User: The target is a Mur ligase C-terminal domain-containing protein from Actinomycetota, possibly just one domain of it: MGNFLAAYAMATKLGVDGKIAAGAVADFAGVNRRFELRGNDGGATFVDDYAHLPAEIAAVLRGVRAEGKQWKRVIAVFQPNRFHRMAVMSDTYRDAFVDADVVVVTDIYASGTERIEGVTGRLVVDAVRAAHPTARVEWREHRSDLVDFVARECGDGDLCISMGCGDIETFPDEVVARRRELSRGD

The starting design is a 66-residue minibinder: HLTEEELEELVEEALDLIAEYTYLMLQLIREEMAGNEKEQKKVKKKIRKVEKKFDKTIKKIRKDLQ

Modelled complex:
Amino acid sequence: MGNFLAAYAMATKLGVDGKIAAGAVADFAGVNRRFELRGNDGGATFVDDYAHLPAEIAAVLRGVRAEGKQWKRVIAVFQPNRFHRMAVMSDTYRDAFVDADVVVVTDIYASGTERIEGVTGRLVVDAVRAAHPTARVEWREHRSDLVDFVARECGDGDLCISMGCGDIETFPDEVVARRRELSRGD
Amino acid sequence: HLTEEELEELVEEALDLIAEYTYLMLQLIREEMAGNEKEQKKVKKKIRKVEKKFDKTIKKIRKDLQ
Repeated sequence: MGNFLAAYAMATKLGVDGKIAAGAVADFAGVNRRFELRGNDGGATFVDDYAHLPAEIAAVLRGVRAEGKQWKRVIAVFQPNRFHRMAVMSDTYRDAFVDADVVVVTDIYASGTERIEGVTGRLVVDAVRAAHPTARVEWREHRSDLVDFVARECGDGDLCISMGCGDIETFPDEVVARRRELSRGD
Repeated sequence: HLTEEELEELVEEALDLIAEYTYLMLQLIREEMAGNEKEQKKVKKKIRKVEKKFDKTIKKIRKDLQ
């Protein structure tokens, strides 16, 4: 069965049905969790947003860049959602992150869907790299590796924005905790 | 009901409002960190205007989809 949202993502990427596009935007509008400050540490700012479809991600990142380079870097962390959705839609993400300096993708949050052989968050990584060969795109499949990578990568002046509708919401808290562990080390 | 062009314009407006909301929220974060109460209030007013416009835009979209 084709999911209306999956058909929307394919249609908007290919410039097709405006009603499908409208439905997805209307569904996004019904969510309360949008753009939340989750922490500040060592000059880095950590924000979480519910954006998880390509047009939403692009709009959020465009807003981050609206007045030029207010941030030293923008680090976008993305958790894809649902295996079936990514099987159909992963290529539609190829241009979603153009306003970020570093894109970090983690594995798919199942949201109750069953794993599909060959379908991982790497499909999004591959789509972005193919469309933007010079873009910095990082793959960190496991949450502990994702947290450790971002904790070490983010520094003074950086904005880290995590995006997704799964459990990525708690990721910024984990990163700040890890950064504090690292700063206590020798 | 809305034409295809009219619906596309509403969708683009909604996406632009998401971008504007994001920008304003980042401004609010900066004013809160600086402790500038007057600027915080000005930014919050702008955010409420964007939220109202976004809700209106979405209402038009939802009505057309019914």

How does it sit?

Reply: The binder has two helices. The first runs across the target's F28, F35, A59, V60 and V64, with polar links to R62, E67 and Q70. The second rests against the target's stretch from K19 to A29. All structures and outcomes here come from computation, not experiment.

User: What does T22W do to the binder?

Reply: It is predicted to be strongly deleterious. The binder's T22 nestles among the target's F35, V60, G63 and V64, and with tryptophan no reliable binding pose emerges. The large ring probably cannot fit where the helices approach so closely.

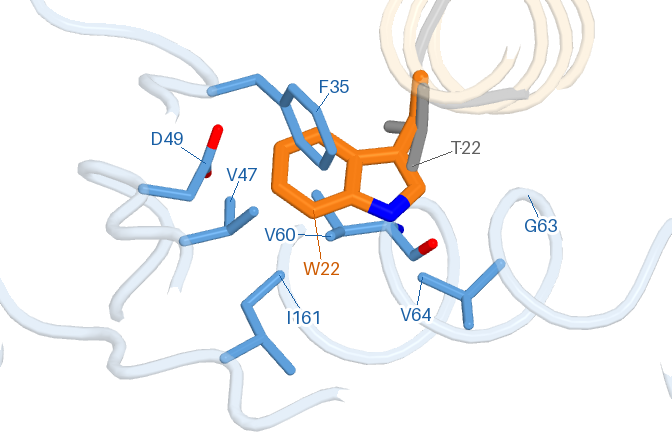
T22W overlaid on the earlier pose near target F35, V60, G63 and V64, with the old side chain gray, the new one orange and target residues blue. These views use one predicted model apiece and draw its polar contacts as dashes; the description keeps to bonds found in a majority of the models.

User: And T22W+M33S?

Reply: This is also far inferior to the starting design by the score. The binder's M33 originally touches target N40, but the variant cannot be placed confidently. Serine there does not rescue the tryptophan.

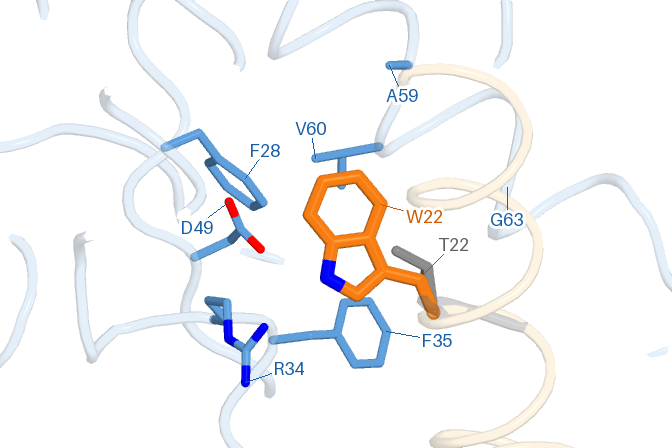
T22W with target F35, A59, V60 and G63.

User: What about R62K in the binder's second helix?

Reply: The prediction is neutral. Arginine's hydrogen bond to the backbone of target A26 gives way to simple contact from lysine, and binder A19 loses touch with the target's own R62. That hydrogen bond seems dispensable when a long, positive side chain remains.

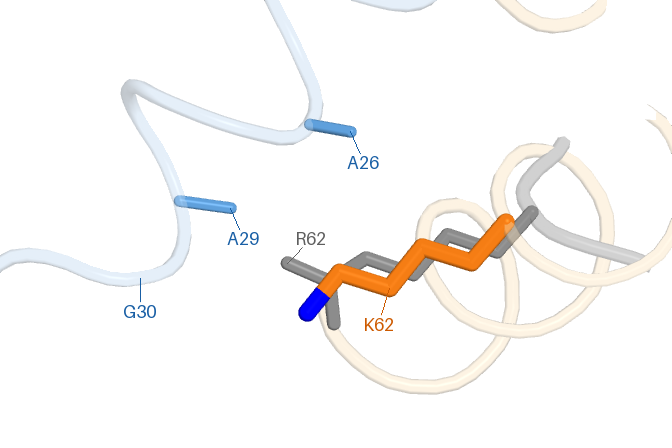
R62K beside target A26, A29 and G30.

User: How does D16H+I29A fare?

Reply: The pair is predicted to be deleterious. It removes the acid that forms a salt bridge with target R62 and trims the side chain touching target L37. The pose becomes uncertain, and either loss could be responsible.

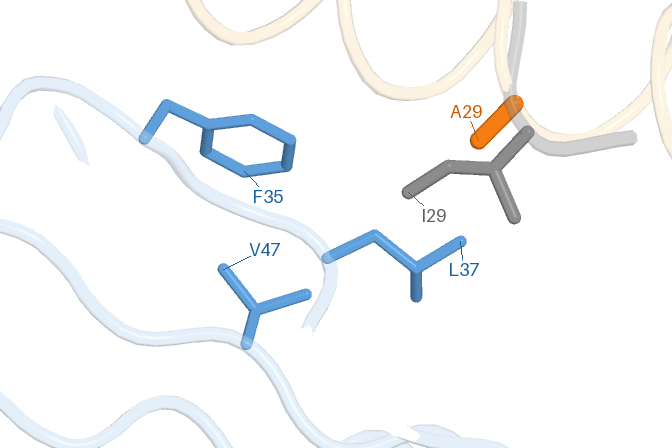
I29A near target F35, L37 and V47.

User: And I18V+A19Y+R62I?

Reply: It is inferior by the score, with no dependable pose. Valine shortens the side chain meeting target F28 and A59, tyrosine adds bulk beside target R62, and isoleucine cannot donate a side-chain hydrogen bond to target A26. Their effects cannot be separated.

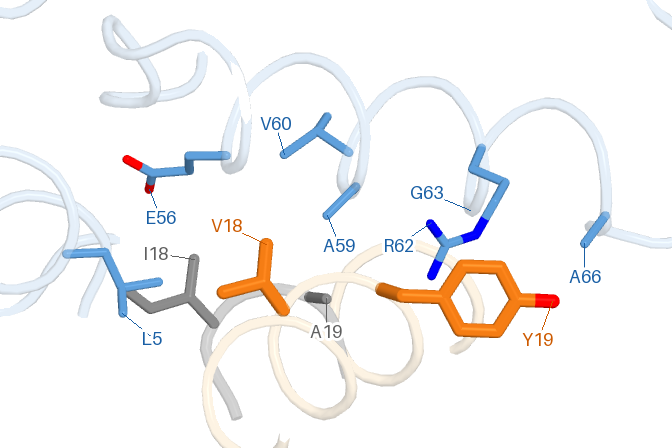
A19Y and I18V near target A59, V60, R62 and G63.

User: What happens with T22L+L26M+L65E?

Reply: The combination is predicted to be highly deleterious, and its placement is unresolved. The binder's L26 originally fits against target F35, V64, W71 and L159, and its L65 against K19 and A22. Crowding at position 22 would agree with the tryptophan result, though the other substitutions may contribute.

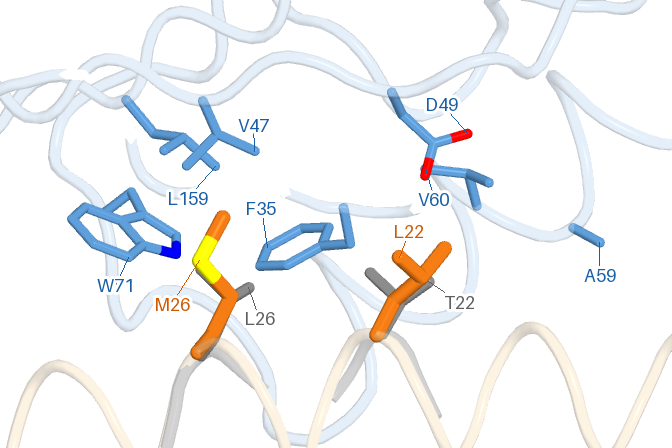
T22L and L26M overlaid on the earlier pose, with target F35, V60, W71 and L159.

User: What about L7M+M33L?

Reply: This round comes out neutral by the score. Where binder L7 reaches target G18, K19 and A22, methionine keeps only A22, and the new L33 merely grazes target N40. These contacts thin out at little apparent cost, and the starting design stays.

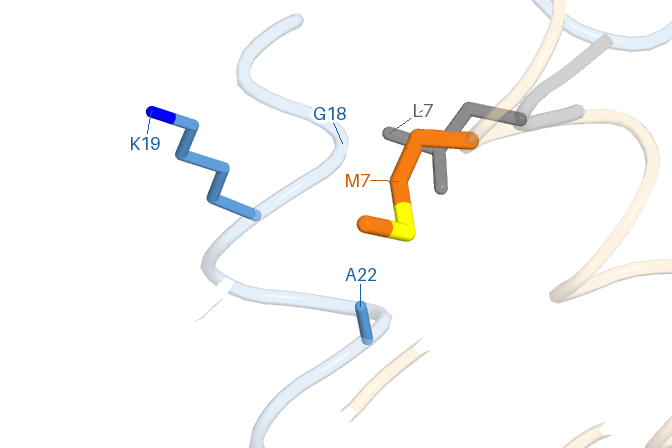
L7M beside target G18, K19 and A22.

User: And Y21R+M25N?

Reply: It is predicted to be beneficial and becomes the best design so far. The binder's Y21 only brushes target R34 and F35, whereas arginine lies against R34. Asparagine keeps methionine's contact with target F35. The contacts do not readily explain the gain, especially as two positive charges now sit close together.

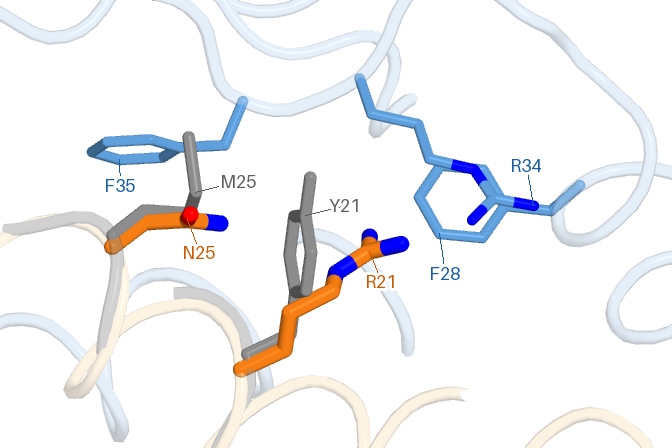
Y21R and M25N with target F28, R34 and F35.

User: What does R30A do to that design?

Reply: The substitution is predicted to be strongly deleterious. In the best design so far, binder R30 forms a salt bridge with target E67, while alanine makes no lasting contact. With nothing else substituted, the charge pair looks like an important anchor.

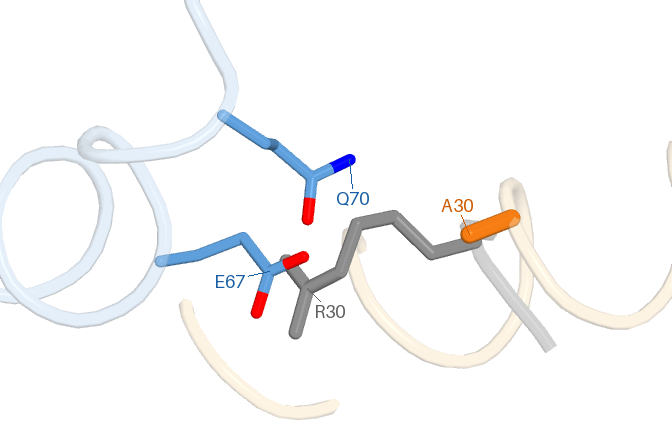
R30A near target E67 and Q70.

User: And R30S+L65I?

Reply: By the score, it is far inferior. Serine also gives up the salt bridge to target E67, while isoleucine preserves leucine's contacts with target K19 and A22. Given the alanine result, the missing arginine is the likelier cause.

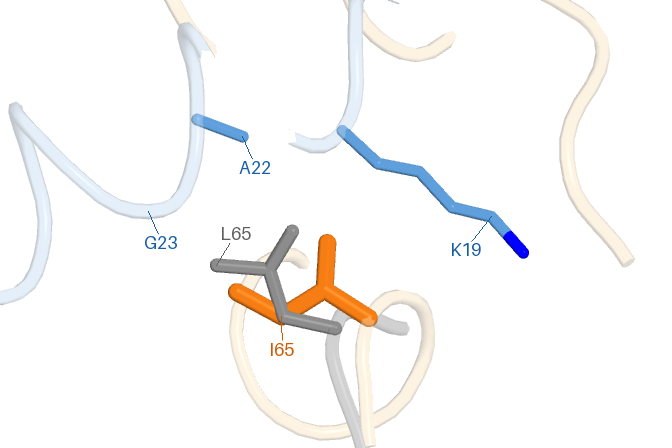
L65I beside target K19, A22 and G23.

User: How about E12Q+M33F+F54Y?

Reply: This is superior by the score, so all three carry forward. Phenylalanine rests on target L37 and N40, where methionine only skims N40. Tyrosine retains target A29 and adds N32, and binder I18 gains target V60. Position 12 stays marginal, trading a faint touch on target L5 for one on R62. Broader packing may explain the gain, but no substitution can be singled out.

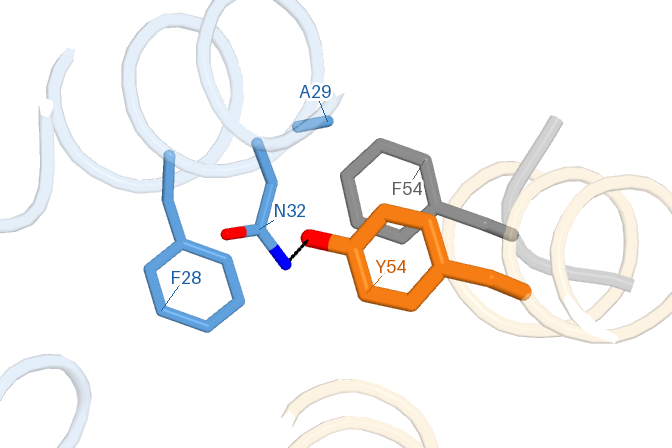
F54Y with target F28, A29 and N32.

User: What does L15Y change?

Reply: It is predicted to be neutral and is not kept. Tyrosine holds target A55 and A59, exchanges F4 and F28 for V25 and E56, and makes a backbone hydrogen bond with target R62. Binder V11 and I58 gain contacts, while I18 and Y54 lose their recent ones. The trades appear to cancel.

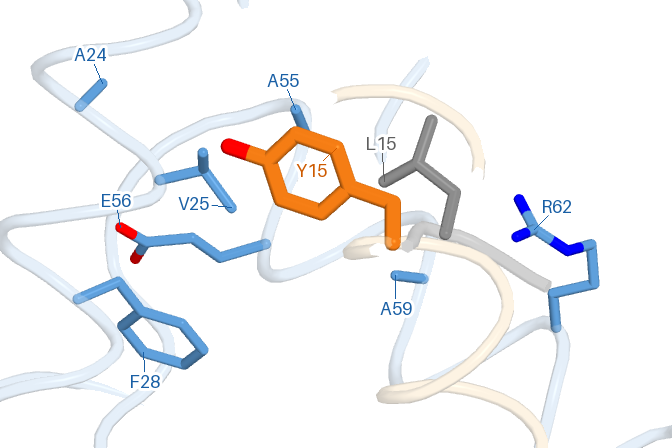
L15Y among target V25, F28, A55, E56 and A59.

User: And N25F+F33S+R62D?

Reply: A strongly deleterious effect is predicted. The binder's F25 adds target E36 to its F35 contact, but serine abandons target L37 and N40, and aspartate loses the hydrogen bond to target A26. The pose shifts, and binder Y54 and I58 lose target N32 and A29, respectively. These losses plausibly outweigh the added contact.

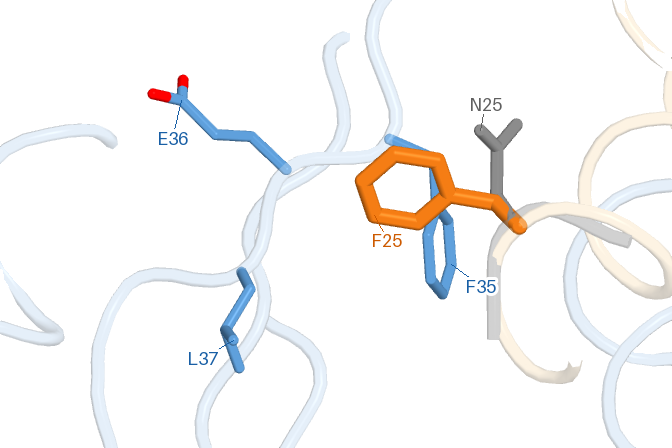
N25F beside target F35, E36 and L37.

User: What about I18Q+N25I?

Reply: The pair is far inferior to the best design so far by the score. Glutamine stays against target A59 and V60 but loses F28, isoleucine keeps target F35, and binder Y54 leaves target N32. A polar amide may suit this greasy patch poorly, although isoleucine's share is unknown.

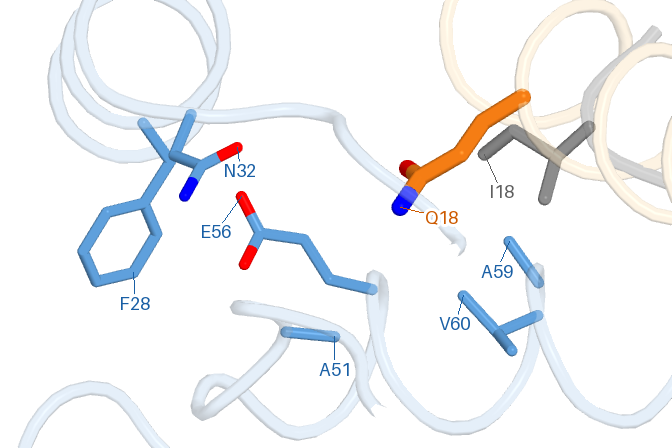
I18Q near target F28, A59 and V60.

User: And I29Q+R30Q?

Reply: This too is predicted to be highly deleterious, leaving no trustworthy pose. The binder's I29 covers target L37, and its R30 bonds with both E67 and Q70. Glutamine is polar where the first site is hydrophobic, and uncharged where the second seems to need a charge.

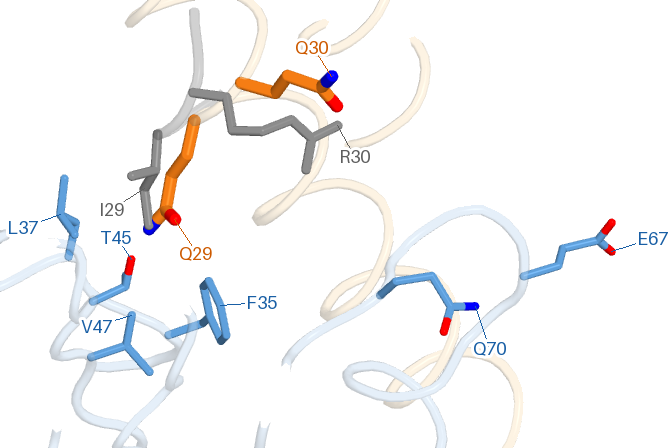
I29Q and R30Q with target F35, L37, E67 and Q70.

User: How does V11I+Q12W+L65Q do?

Reply: It is inferior by the score. Position 11 moves from target F4 to Y8 and A22, and tryptophan finds target L5. Glutamine only brushes target K19 and A22, whereas leucine sits against A22 and V25. Binder Y54 also loses target N32. Weaker packing at position 65 is one possible cause.

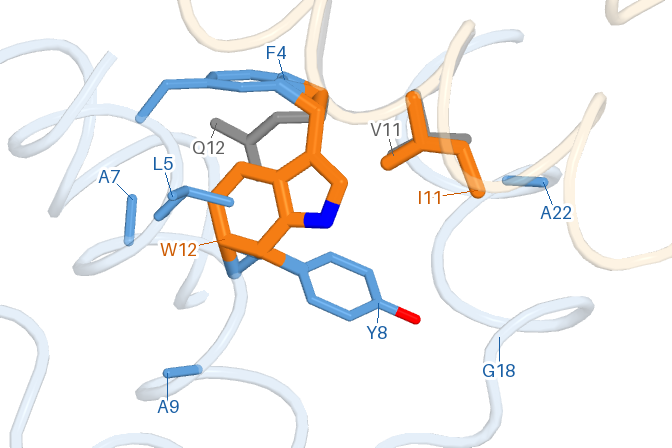
V11I and Q12W, with the old binder overlaid on the new pose, near target F4, L5, Y8 and A22.

User: What about L7M alone?

Reply: It is predicted to be strongly beneficial and is kept. By now the binder's L7 has no stable target contact, whereas methionine lies against target A6 and M10. The pose shifts, with binder A14 gaining target F28 and Y54 losing target N32. The flexible side chain may help the binder settle differently. Since L7M was part of a neutral pair earlier, its value probably depends on the surrounding sequence.

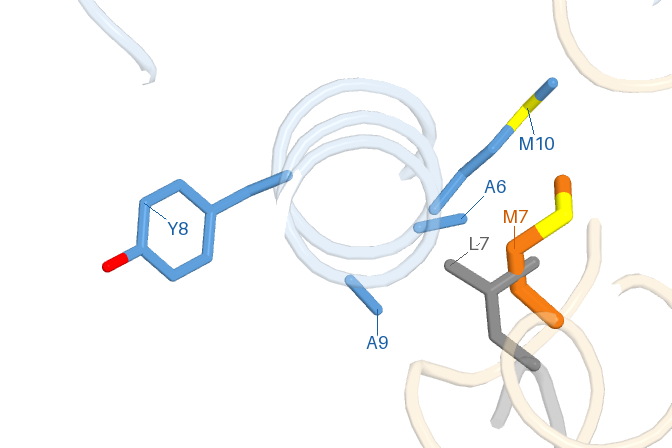
L7M with target A6, Y8, A9 and M10.

User: Which design is best overall?

Reply: The one carrying L7M+E12Q+Y21R+M25N+M33F+F54Y, which is far superior to the start by the score and has a confidently predicted interface: HLTEEEMEELVQEALDLIAERTYLNLQLIREEFAGNEKEQKKVKKKIRKVEKKYDKTIKKIRKDLQ

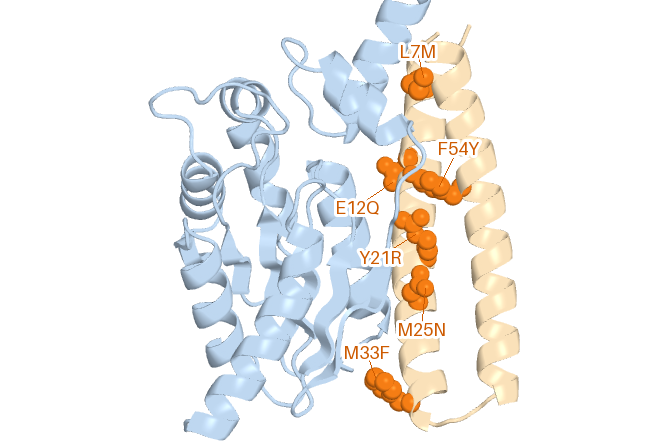
The final complex, with the target pale blue, the binder pale orange and side chains that differ from the start as orange spheres.

User: So what does this target want from a binder?

Reply: The predictions favor a helix with a mostly hydrophobic face and charged anchors. The clearest requirements are binder R30, paired with target E67, and a compact residue such as threonine at position 22, against target V60, G63 and V64.

Around these, the favored design keeps nonpolar L15 and I18 over target A59, and L26 and I29 over target F35, with D16 bridging to target R62. Binder M7 meets target A6 and M10, while I58, I61 and L65 add packing from the second helix. Binder R21, N25, Q12, F33 and Y54 are supported only in combination. Position 15 tolerates tyrosine, and position 62 lysine.

The predictions argue against bulk at binder position 22 and against losing the arginine at 30. Less certainly, since these changes come in groups, they also disfavor polar replacements at 18, 29 and 65.